The target is an ANR family transcriptional regulator from Pasteurellaceae.

Target sequence: MNKNINNFNRFKYYSEQAAKNERCGELQDAKEQWAIAELNAPGVKNREWCKYRAKFCERVLSKPF

Starting antibody Fv, numbered sequentially along each chain: VH: EVQLVESGGGLVQPGRSLRLSCAASGFTFSSYAMHWVRQAPGKGLEWVSGIRTANDVLGYADSVKGRFTISRDNAKNSLYLQMNSLRAEDTALYYCAKGPPATSKSFYYFDVWGQGTMVTVSS VL: DIQMTQSPSSVSASVGDRVTITCRATQGIYFYLAWYQQKPGKAPKLLIYAGNVLQSGVPSRFSGSGSGTDFTLTISSLQPEDFATYYCQQYNRFPLTFGGGTKVEIK

Every structure and effect described here is a computed prediction rather than a measurement.

The first step made the light-chain mutations F31Y and N52W in the starting design, which served as the reference. F31 lay against target R10, Y13 and Y14, and N52 touched and hydrogen-bonded to R10. With both mutations in, predicted affinity fell sharply. The variant had no reliable placement on the target. Both side chains grew near R10, so crowding was possible, but neither could be singled out.

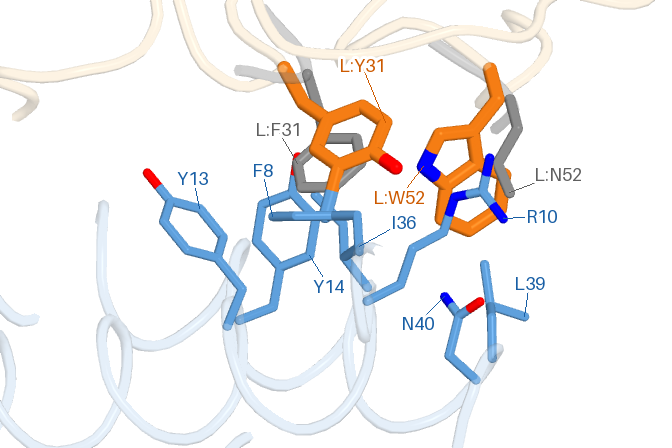
Light-chain F31Y and N52W near target R10, Y13 and Y14, with old side chains in gray, new ones in orange and target residues in blue. These views use one predicted model apiece and draw its polar contacts as dashes; the text counts only contacts that most of the models share.

The next step combined heavy-chain F107W with light-chain F31L. F107, in CDR-H3, rested on target D29, E32, Q33 and I36, while F31 met R10, Y13 and Y14. The predicted consequence was a large loss of binding. No dependable arrangement emerged. Tryptophan may have been too bulky, or leucine a poor substitute for a flat ring among tyrosines.

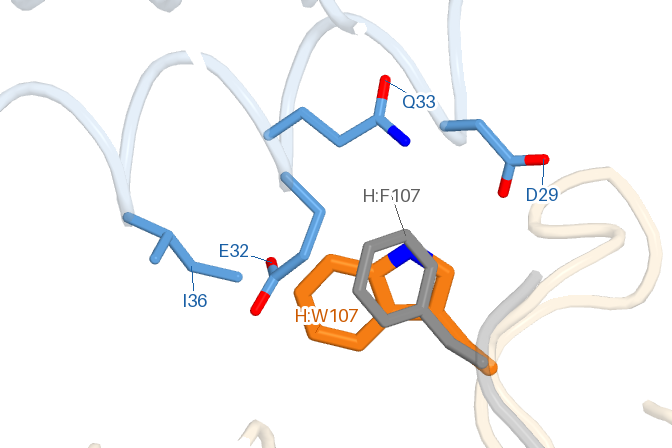
Heavy-chain F107W, laid onto the earlier design's pose, with target D29, E32, Q33 and I36.

Heavy-chain T103S came with light-chain Y30V. T103 only grazed target E26 and Q28, and Y30 leaned on Y13. Together they strengthened predicted binding, and the variant became the reference. S103 still grazed the same residues and V30 still met Y13, so the contacts did not explain the gain.

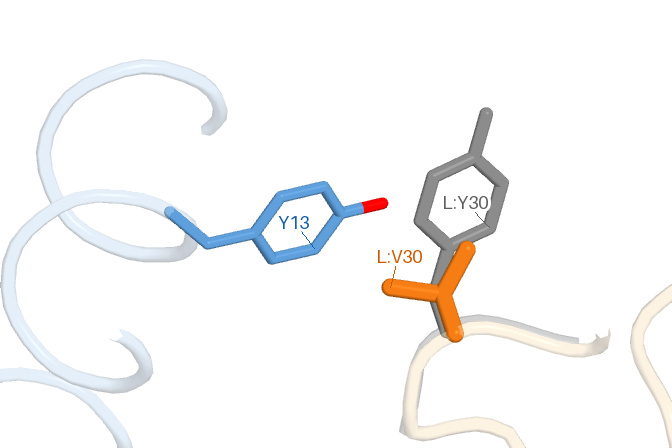
Light-chain Y30V beside target Y13.

Heavy-chain S106R was then paired with light-chain V30Y. S106 hydrogen-bonded to target D29 through both backbone and side chain, and V30 touched Y13. This complex was predicted to be less tight than the reference. Y30 kept the Y13 contact, but R106 merely lay against D29, with no hydrogen bonds or salt bridge. A small hydroxyl probably suited that carboxylate better than a long cation, though the return to tyrosine may also have cost something.

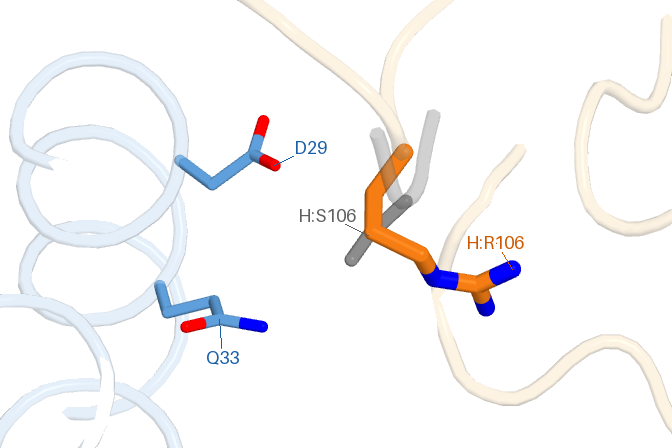
Heavy-chain S106R with target D29 and Q33.

Next came heavy-chain S104V and light-chain G51Y. S104 hydrogen-bonded to target D29, and G51 had only a glancing contact with R10. Modelled affinity dropped steeply. The binding geometry became uncertain. Valine cannot replace serine's side-chain hydrogen bond, and a tyrosine may not have fitted where glycine sat in CDR-L2.

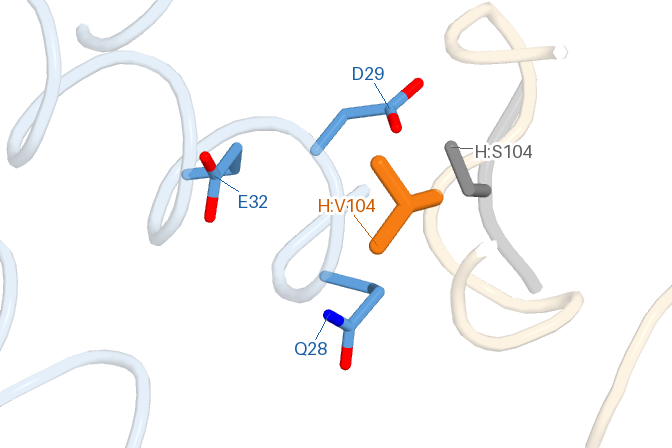
Heavy-chain S104V, laid onto the earlier design's pose, with target Q28, D29 and E32.

Another step joined heavy-chain F107W to light-chain V53A. F107 sat against target D29, E32, Q33 and I36, and V53 against I36 and L39. The computed effect on binding was a large loss. There was no trustworthy complex to inspect. Alanine would cover less of that hydrophobic patch, but the tryptophan, shared with an earlier loss, was also a suspect.

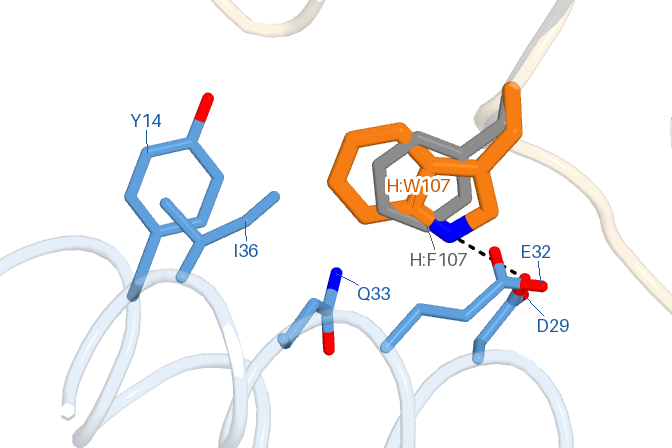
Heavy-chain F107W with target Y14, D29, E32, Q33 and I36.

Heavy-chain S104F and light-chain G51S revisited the serine bonded to target D29 and the glycine at the edge of R10. The pair greatly weakened predicted binding. Again the antibody found no convincing position. Either S104's hydrogen bond mattered, or position 51 needed glycine's small size and backbone freedom, or both.

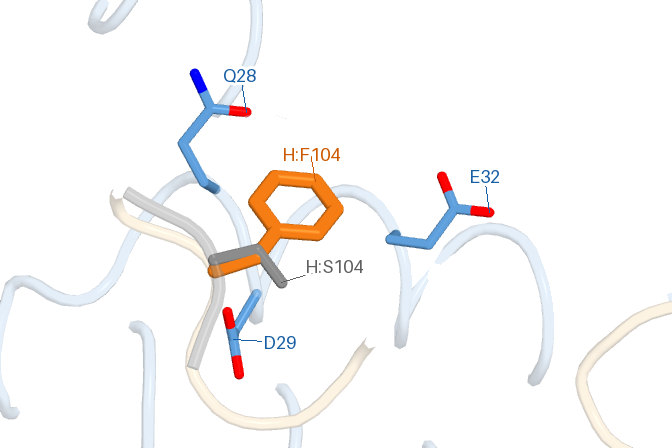
Heavy-chain S104F with target Q28, D29 and E32.

The light-chain mutations Y49V and A50L followed. In the reference, the framework residue Y49 only brushed target I36, and the backbone of A50 hydrogen-bonded to R10. The variant was expected to bind far less tightly. Its placement was unresolved. Shrinking one side chain while enlarging its neighbor may have distorted the start of CDR-L2.

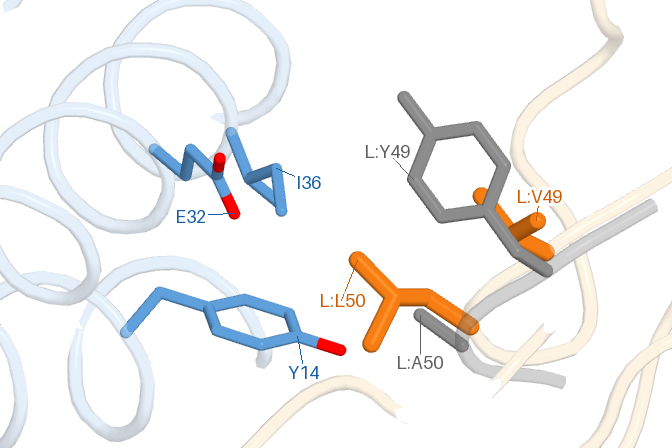
Light-chain Y49V and A50L with target Y14, E32 and I36.

Heavy-chain F107W was next combined with light-chain Y32M. F107 contacted target D29, E32, Q33 and I36, and Y32 lay against Y13 and hydrogen-bonded to it. Predicted affinity fell a long way. No credible binding mode remained. F107W had now accompanied large losses with three different partners, suggesting that the larger ring did not fit, although it was never tested alone.

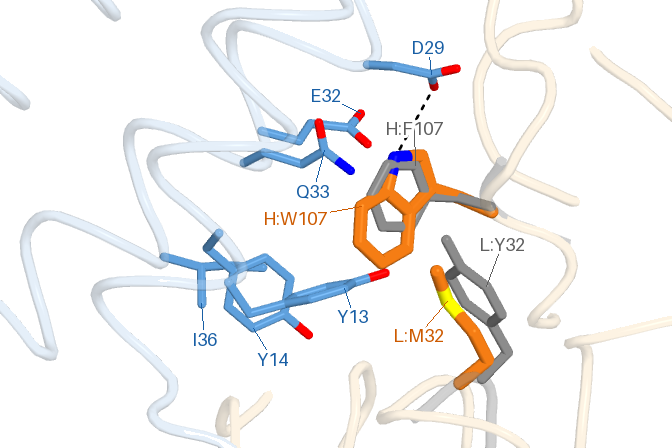
Heavy-chain F107W and light-chain Y32M with target Y13, Y14, D29, E32, Q33 and I36.

Heavy-chain S103K went in with light-chain Y32N. S103 skimmed target E26 and Q28, while Y32 had its ring contact and hydrogen bond with Y13. The result was a gain in predicted binding, and this design became the reference. K103 now lay along Q28. N32 gave up Y13 and only grazed Y14, and heavy-chain F107 lost its D29 contact. Lysine's reach, and its positive charge near an acidic stretch, plausibly helped, though the mutations were not separated. Evidently the Y32 hydrogen bond was dispensable.

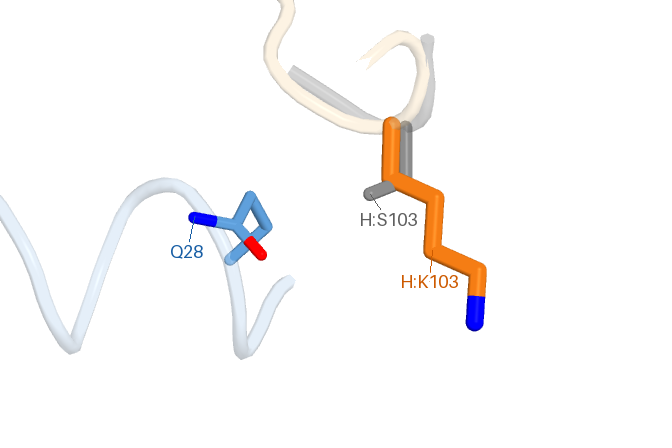
Heavy-chain S103K beside target Q28.

The heavy-chain mutations P101H and S104R came next. P101 rested on target Q28, and S104 hydrogen-bonded to D29. They weakened modelled binding. H101 kept the Q28 contact. R104 left D29, touched Q28 and formed a salt bridge with E32, but it also came close to the like-charged K31, and heavy-chain K105 no longer nestled against E26. The new salt bridge apparently did not repay these costs. Every replacement of S104 had removed its hydroxyl and accompanied a loss.

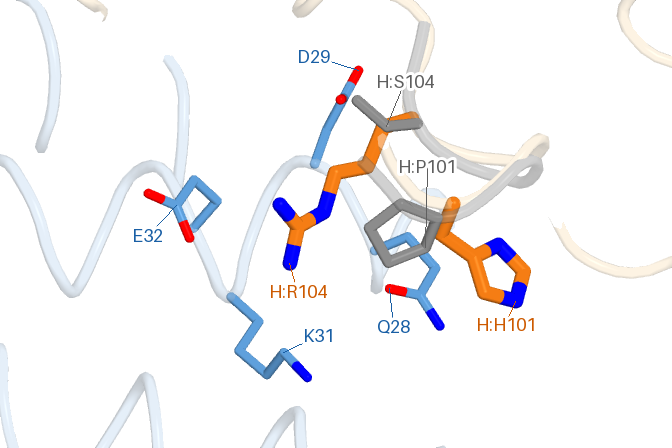
Heavy-chain P101H and S104R with target Q28, D29, K31 and E32.

Light-chain V30H was then paired with light-chain N52W. V30 touched target Y13, and N52 touched R10. This variant was predicted to bind more tightly and became the reference. H30 stayed on Y13, while W52 spread across R10, Y14, I36 and N40 and hydrogen-bonded to N40. Light-chain A50 traded its backbone bond to R10 for contact with Y14.

Tryptophan offers a broad face and a hydrogen-bond donor, so W52 was the likelier source of the gain. Its poor showing in the first step may have reflected F31Y or the different surrounding residues.

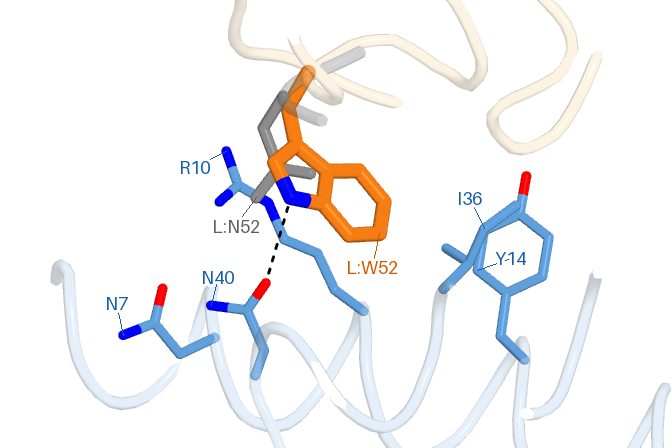
Light-chain N52W with target R10, Y14, I36 and N40.

Heavy-chain P101H returned alongside light-chain H30W. P101 lay against target Q28, and H30 against Y13. Predicted affinity held about level, and the reference was kept. H101 still met Q28, and W30 reached F8 as well as Y13. Light-chain F31 also gained F8, and light-chain S67 hydrogen-bonded to the backbone of target N6 and F8. These extra contacts brought no clear benefit. The tolerance of P101H here pointed toward S104R as the cause of their earlier joint loss.

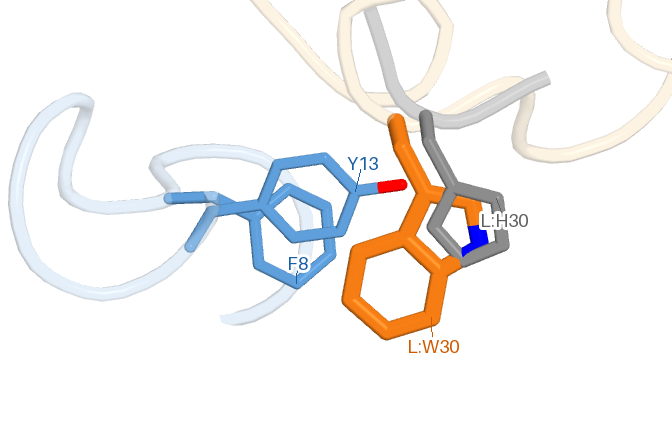
Light-chain H30W with target F8 and Y13.

Heavy-chain F107I was combined with light-chain F31L. By now F107 touched target Y14, E32, Q33 and I36, and F31 still met R10, Y13 and Y14. The outcome was a large predicted loss of binding. The complex could not be modelled with any certainty. Branched aliphatic side chains probably could not reproduce the flat contacts of one or both rings.

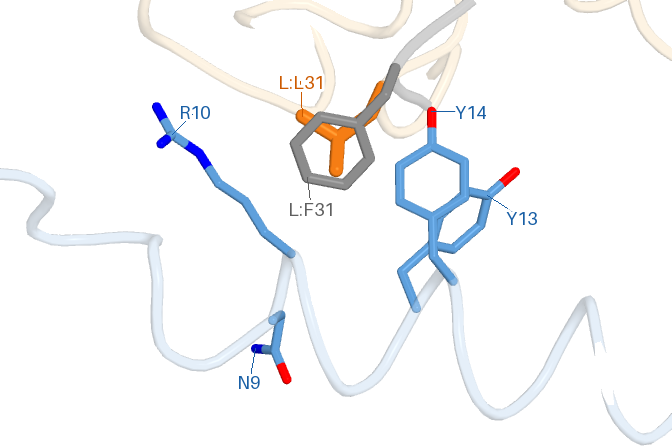
Light-chain F31L with target R10, Y13 and Y14.

The light-chain mutations F31D and Y49P replaced the ring lying against target R10, Y13 and Y14 and the tyrosine now resting on I36. They severely weakened computed binding. The antibody shifted on the target. D31 formed a salt bridge with R10, hydrogen-bonded to Y14 and touched F8, but lost Y13, while P49 made no lasting contact. Light-chain A50 and W52 both lost Y14, and W52 lost its bond to N40. The new polar contacts seemingly could not make up for the disrupted packing, and proline may have strained the framework.

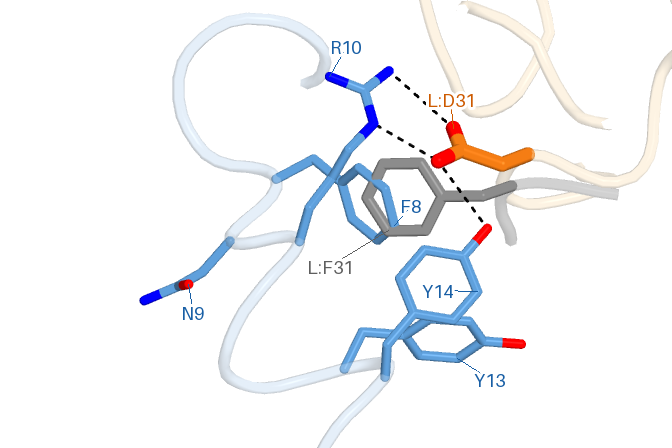
Light-chain F31D with target F8, R10, Y13 and Y14.

Light-chain H30G came with light-chain W52N. H30 touched target Y13, while W52 covered R10, Y14, I36 and N40 and hydrogen-bonded to N40. The variant was predicted to bind less tightly than the reference. G30 had no stable contact. N52 and the backbone of light-chain A50 hydrogen-bonded to R10 again, but A50 lost Y14, light-chain Y49 lost I36, and heavy-chain S106 sat less snugly on D29. Broad coverage seemed worth more than the bonds to R10, though both mutations removed contacts.

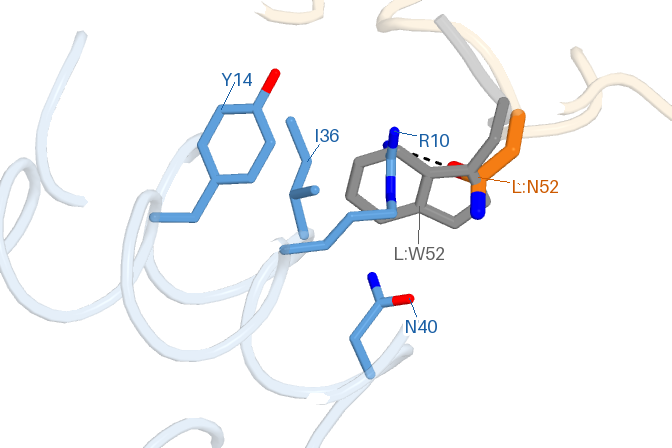
Light-chain W52N with target R10, Y14, I36 and N40.

The best design was the reference established by light-chain V30H and N52W. Relative to the start, it carried heavy-chain T103K and light-chain Y30H, Y32N and N52W. It had a confidently modelled interface and was predicted to bind far better.

Final sequence: VH: EVQLVESGGGLVQPGRSLRLSCAASGFTFSSYAMHWVRQAPGKGLEWVSGIRTANDVLGYADSVKGRFTISRDNAKNSLYLQMNSLRAEDTALYYCAKGPPAKSKSFYYFDVWGQGTMVTVSS VL: DIQMTQSPSSVSASVGDRVTITCRATQGIHFNLAWYQQKPGKAPKLLIYAGWVLQSGVPSRFSGSGSGTDFTLTISSLQPEDFATYYCQQYNRFPLTFGGGTKVEIK

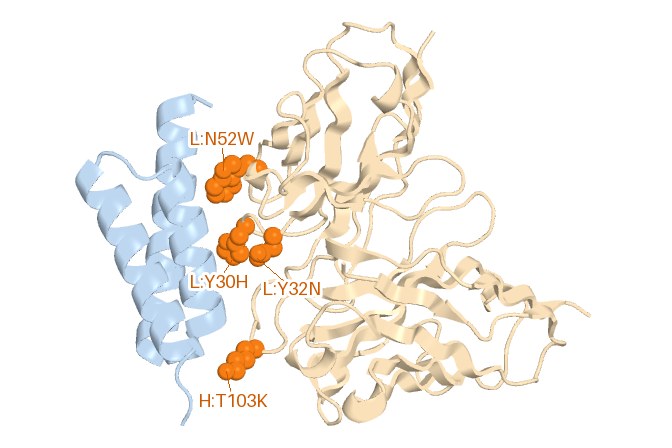
The final complex, with the target in pale blue, the binder in pale orange and side chains that differ from the start as orange spheres.

Against the target's acidic stretch, the predictions favored small hydrogen-bonding side chains: heavy-chain S104 and S106 on target D29. Lysines suited the flanks, with heavy-chain K105 forming a salt bridge to E26 and K103 lying along Q28.

Against the target's helical surface, they favored rings. Heavy-chain F107 met Y14, E32, Q33 and I36, light-chain F31 met R10, Y13 and Y14, and light-chain W52 spanned R10, Y14, I36 and N40. Light-chain Y49 and V53 added hydrophobic contact with I36 and L39. Light-chain position 30 accepted several side chains that reached Y13, and light-chain position 32 did not need a ring.

Since mutations always came in pairs, the warnings are tentative. The predictions disfavored replacing either phenylalanine, even with another aromatic, altering light-chain Y49, A50 or G51, and giving up the serine bonds to D29. Variants that gained a salt bridge while losing established contacts came out behind.